Designing an antibody Fv against an archaeal Alba-like protein

The target is an archaeal DNA/RNA-binding protein Alba-like domain-containing protein: MPSNTTLIIIRNRADKEKTIKEAIFAFSGGTKSLLIKGEGEEISTAVEVAEIVRNRMYPGVEIENISLGSRPYFEKRQQGNYRRNNNYRKNNSDNRNKKDLISKIEITISKSKI

The starting Fv, numbered sequentially along each chain (H: marks heavy-chain residues and L: light-chain residues, while target residues have no prefix): VH: QVQLQQSGADLVRPGASVKLSCTASGFTITNYWIHWVKQRPEQGLEWIGRISPADGDTKYAPKFQDKATLTADTSSNTAYLQLSSLTSEDTAVYYCGRLSEESSWGQGTTLTVSS VL: DIVMTQSQKLMSTSVGDRVSITCKASQIIIDILAWYQQKPGQSPKPLIYLASDRFTGVPDRFTGSGSGTDFTLTINNVQSDDLADYFCLQFFGDTWTFGAGTKLELK

All structures and binding effects here are inferred by computation, not observed.

1. Q: H:W33 in CDR-H1 lies against S28, G29 and G30, with a backbone hydrogen bond to G29, while H:S100 in CDR-H3 grazes F25. Claim: the H:W33→Y, H:S100→D variant binds better than the starting design. Agree or disagree? A: Disagree; it is predicted to bind worse. No reliable pose emerges. Glycines leave backbone exposed, which tryptophan may cover better than tyrosine, though the new charge near F25 could also be responsible.

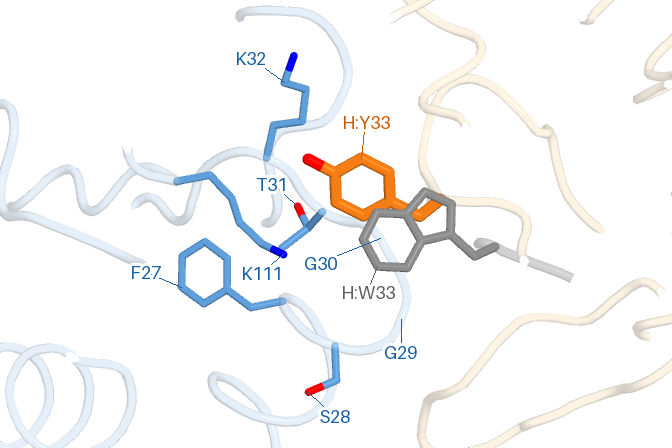
H:W33→Y near target S28, G29 and G30, with the old side chain gray, the new one orange and target residues blue. Only one of the repeated predictions is pictured each time, with dashes for its possible hydrogen bonds; some don't hold up in repeat predictions, and the text doesn't count them.

2. Q: H:L99 in CDR-H3 rests on F25 and S28, and L:L50 in CDR-L2 on I24. Where does the H:L99→M, L:L50→M variant stand relative to the starting design? A: Behind it, by prediction, and with an uncertain placement. Methionine is also hydrophobic, but its flexible, unbranched chain may fit this target helix less snugly at either site.

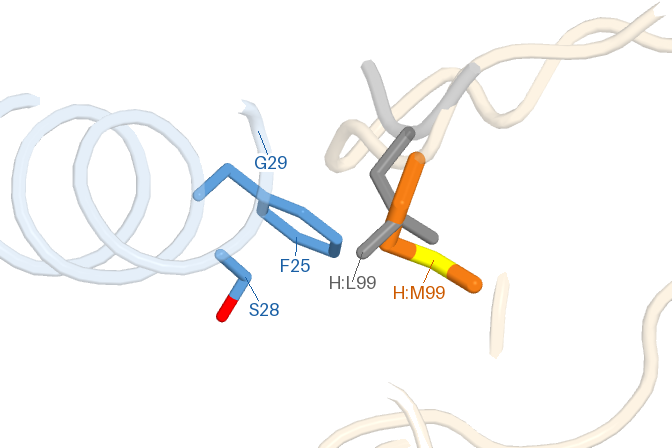
H:L99→M beside target F25, S28 and G29.

3. Q: Framework residue L:Y49 contacts K21 and F25, and L:F91 in CDR-L3 contacts S28. What is the likely effect of L:Y49→P with L:F91→I? A: Likely a loss in binding, with no dependable model of the complex. Both replacements remove aromatic surface, and proline may also distort the backbone leading into CDR-L2.

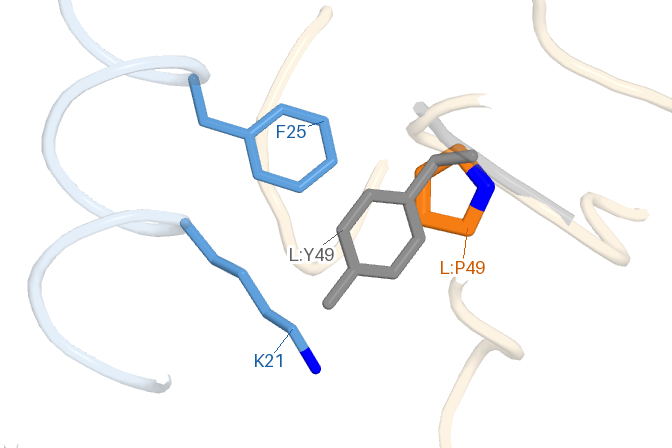
L:Y49→P, laid onto the earlier pose, with target K21 and F25.

4. Q: H:E101 in CDR-H3 lies against F25, and L:I32 in CDR-L1 only brushes S28 and M57. How do H:E101→I and L:I32→Y affect the binder compared with the starting design? A: The variant probably outperforms it by a wide margin, and both replacements are carried forward. The pose shifts. H:I101 meets E22, while L:Y32 contacts I24 and R56 and hydrogen-bonds to the latter. H:N31 gains contact with N4 and a backbone hydrogen bond with K32, and H:Y32 reaches T31. H:W33 loses its bond to G29, and H:L99 its hold on F25. Removing a negative charge near acidic E22 and filling space beside I24 may both help, but their shares cannot be separated.

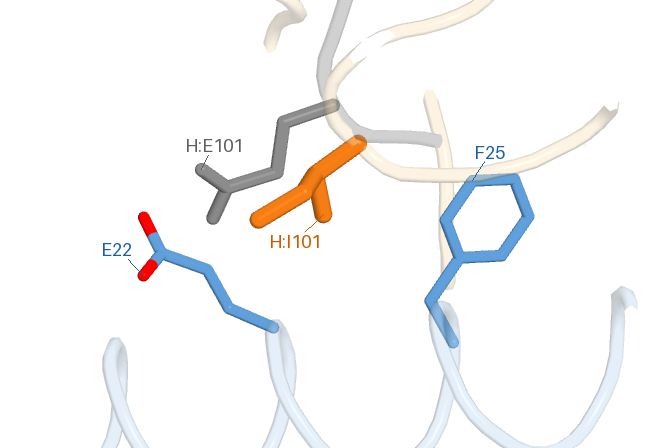
H:E101→I with target E22 and F25, the old binder laid onto the new pose.

5. Q: H:N31 in CDR-H1 hydrogen-bonds to the backbones of N4 and K32, and H:S52 in CDR-H2 hydrogen-bonds to K32. Would H:N31→T with H:S52→L disrupt binding? A: Yes, binding is predicted to suffer badly, and no credible pose is found. Leucine cannot accept a hydrogen bond from lysine, and the shorter threonine may not reach N4.

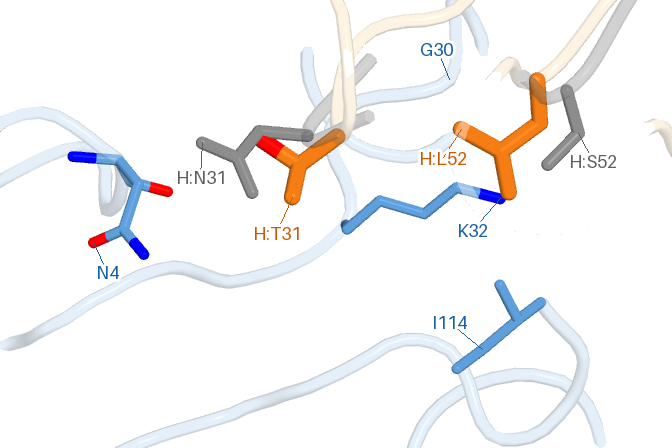
H:N31→T and H:S52→L, laid onto the earlier pose, with target N4 and K32.

6. Q: H:S52 hydrogen-bonds to K32, while L:Y32 touches I24 and hydrogen-bonds to R56. Claim: the H:S52→D, L:Y32→F variant binds better than the best design so far. Agree or disagree? A: Disagree; it is predicted to be about equal, and neither replacement is kept. H:D52 forms a salt bridge with K32, and the backbone of H:T30 also bonds to that lysine. L:F32 keeps I24 but, lacking a hydroxyl, loses R56. A gain and a loss may cancel, or both may be small.

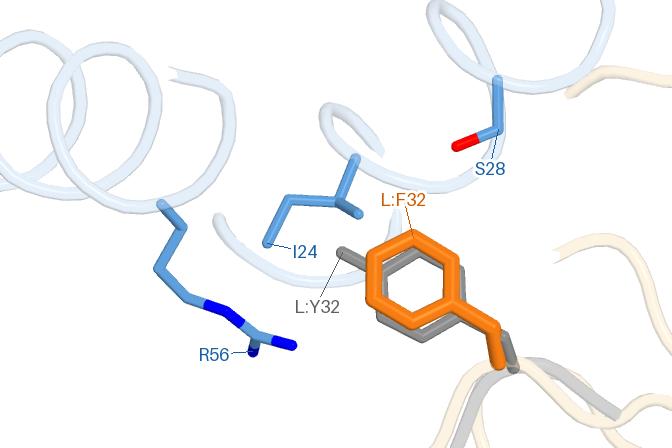
L:Y32→F with target I24, S28 and R56.

7. Q: H:W33 now covers G29, G30 and K111, with a backbone hydrogen bond to G30, and H:S100 skims F25, A26 and T31. Where does the H:W33→N, H:S100→K variant stand relative to the best design so far? A: Far behind in predicted binding, with its position unresolved. Asparagine offers little of tryptophan's flat surface, and a long, charged lysine may not fit where serine does. The same two positions changed together in trial 1, so either could be the sensitive one.

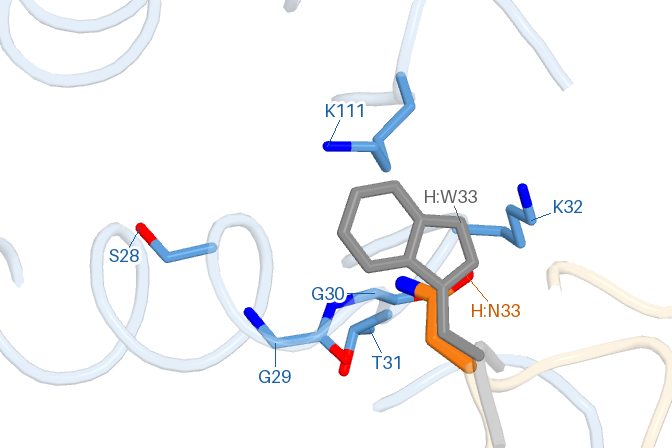
H:W33→N, laid onto the earlier pose, with target G29, G30 and K111.

8. Q: H:Y32 in CDR-H1 leans on T31, and L:Y49 spans K21, E22 and F25. What is the likely effect of H:Y32→H with L:Y49→N? A: Likely a large loss in binding. The complex cannot be modelled with confidence. Both new side chains are smaller and more polar, and asparagine seems a poor partner for the ring of F25.

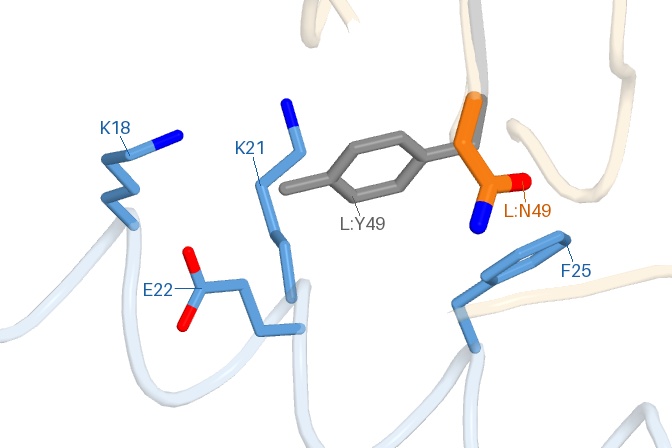
L:Y49→N, laid onto the earlier pose, with target K21, E22 and F25.

9. Q: L:Y49 lies along K21, E22 and F25, and L:F91 touches F25 and S28. How do L:Y49→W and L:F91→L affect the binder compared with the best design so far? A: It probably underperforms badly, and no trustworthy pose results. Tryptophan may be too bulky against the helix, while leucine gives up an aromatic ring beside F25.

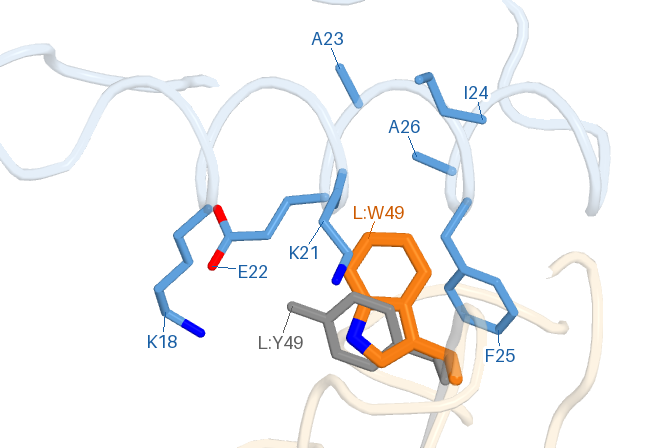
L:Y49→W, laid onto the earlier pose, with target K21, E22 and F25.

10. Q: H:I101 contacts E22, and L:Y32 contacts I24 and hydrogen-bonds to R56. Would H:I101→Y with L:Y32→A disrupt binding? A: Yes, severe disruption is predicted, leaving no convincing arrangement. Alanine probably opens a gap beside I24, and tyrosine may crowd a space that suits isoleucine.

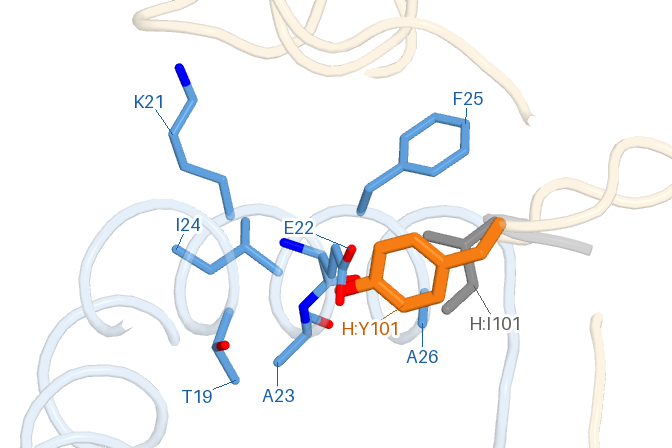
H:I101→Y, laid onto the earlier pose, with target E22, F25 and A26.

11. Q: H:I101 sits against E22, and L:W96 in CDR-L3 covers S28 and G29. Claim: the H:I101→D, L:W96→L variant binds better than the best design so far. Agree or disagree? A: Disagree; it is expected to bind far worse, and its placement is unclear. Aspartate returns a negative charge to the neighbourhood of E22, and leucine probably covers less of the helix end than tryptophan.

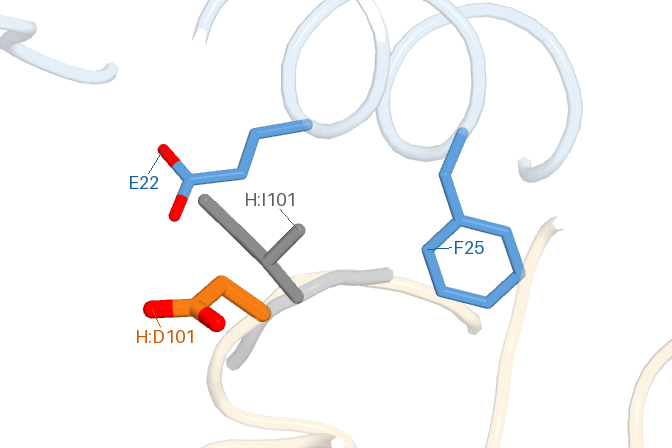
H:I101→D, laid onto the earlier pose, with target E22 and F25.

12. Q: H:S100 lightly touches F25, A26 and T31, and its neighbour H:I101 meets E22. Where does the H:S100→R, H:I101→F variant stand relative to the best design so far? A: Far behind, according to the prediction, which settles on no firm pose. Both replacements add bulk to CDR-H3, suggesting that room is limited there, though arginine's charge may matter too.

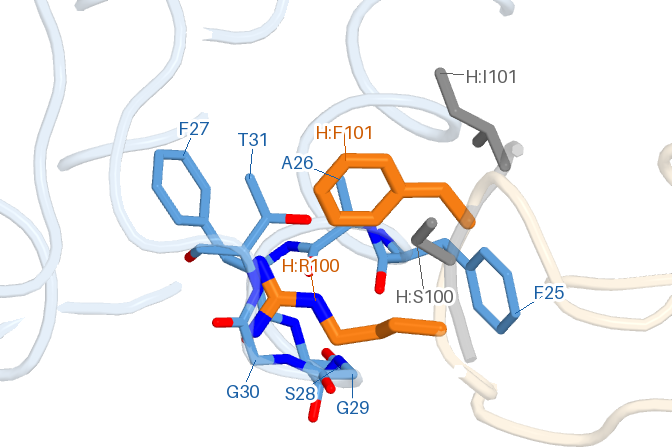
H:S100→R and H:I101→F, laid onto the earlier pose, with target F25, A26 and T31.

13. Q: H:D55 in CDR-H2 just reaches I114, the target's last residue, and L:F91 contacts F25 and S28. What is the likely effect of H:D55→R with L:F91→Y? A: Likely a steep loss in binding, without a reliable pose. The old contacts do not clearly explain it. Arginine may be repelled by nearby K113, or the added hydroxyl may lack room.

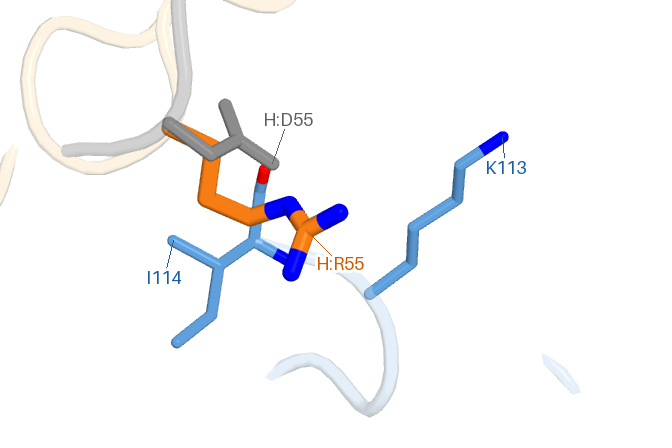
H:D55→R, laid onto the earlier pose, with target K113 and I114.

14. Q: H:S52 hydrogen-bonds to K32, and L:Y49 contacts K21, E22 and F25. How do H:S52→D and L:Y49→M affect the binder compared with the best design so far? A: It probably outperforms that design, and both replacements are carried forward. H:D52 forms a salt bridge with K32, while L:M49 keeps E22 and F25 but leaves K21. The backbones of H:T28 and H:T30 gain hydrogen bonds to N4 and K32 respectively, and H:I101 reaches I8. L:Y32 loses its hydrogen bond to R56, and L:D53 its salt bridge with K21. Aspartate complements the lysine, and slender, nonpolar methionine may let the helix settle closer. H:S52→D brought no net gain with a different partner in trial 6, so neither replacement earns sole credit.

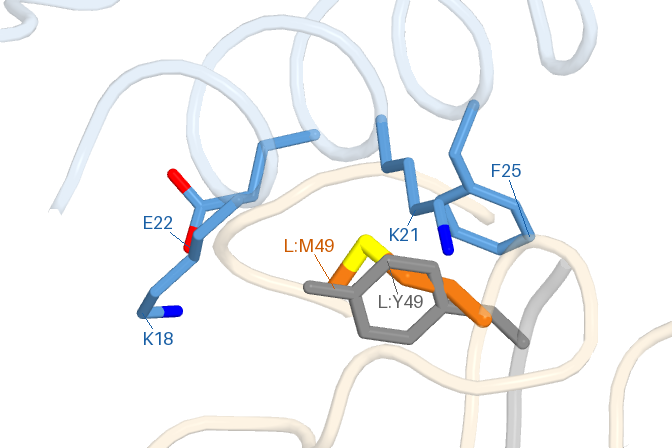
L:Y49→M with target K18, K21, E22 and F25.

15. Q: L:I30 in CDR-L1 grazes R56, and L:R54 in CDR-L2 makes only slight contact with K18. Would L:I30→Q with L:R54→E disrupt binding? A: No, predicted binding looks undisturbed, but it is no better, so neither is kept. L:Q30 still only brushes R56, and L:E54 hydrogen-bonds to K18 through its backbone. Both side chains probably lie too far toward the edge to matter much.

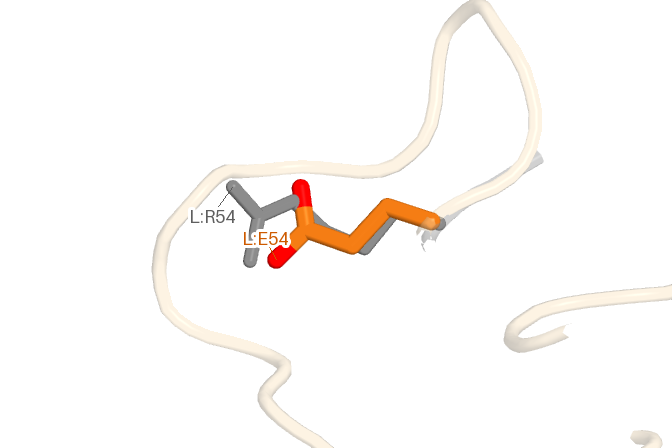
L:R54→E, with no target residue close enough to be drawn.

The best design overall comes from trial 14. It carries H:S52→D, H:E101→I, L:I32→Y and L:Y49→M, has a confidently modelled interface, and is predicted to bind far better than the start.

Its sequence: VH: QVQLQQSGADLVRPGASVKLSCTASGFTITNYWIHWVKQRPEQGLEWIGRIDPADGDTKYAPKFQDKATLTADTSSNTAYLQLSSLTSEDTAVYYCGRLSIESSWGQGTTLTVSS VL: DIVMTQSQKLMSTSVGDRVSITCKASQIIIDYLAWYQQKPGQSPKPLIMLASDRFTGVPDRFTGSGSGTDFTLTINNVQSDDLADYFCLQFFGDTWTFGAGTKLELK

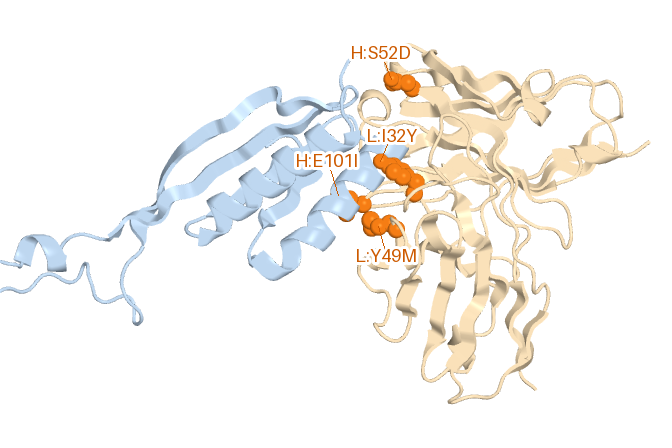
The final complex, with the target pale blue, the binder pale orange and side chains that differ from the start as orange spheres.

What does this target want? The predictions favor nonpolar cover for the helix bearing I24 and F25: leucine at L:50, methionine at L:49, phenylalanine at L:55 and L:91, and an aromatic ring at L:32, whose bond to R56 seems dispensable. At H:101 they favor compact, uncharged isoleucine, which reaches I8, E22 and A26. The tryptophans H:W33 and L:W96 provide broad faces over the stretch from S28 to G30.

Around this core they favor polar partners. H:T28, H:N31 and H:Y32 engage N4, T6, T31 and K32, and H:H35 bonds to the backbone of G29. The aspartates H:D52, L:D31 and L:D53 pair with K32, R56 and K18 respectively.

The predictions disfavor shrinking either tryptophan, replacing L:F91, or putting charged or large residues at H:100. They also disfavor acids or rings at H:101, leucine at H:52, and proline, asparagine or tryptophan at L:49. Every replacement was tried with a partner, so these cautions rest on pairs rather than on isolated effects.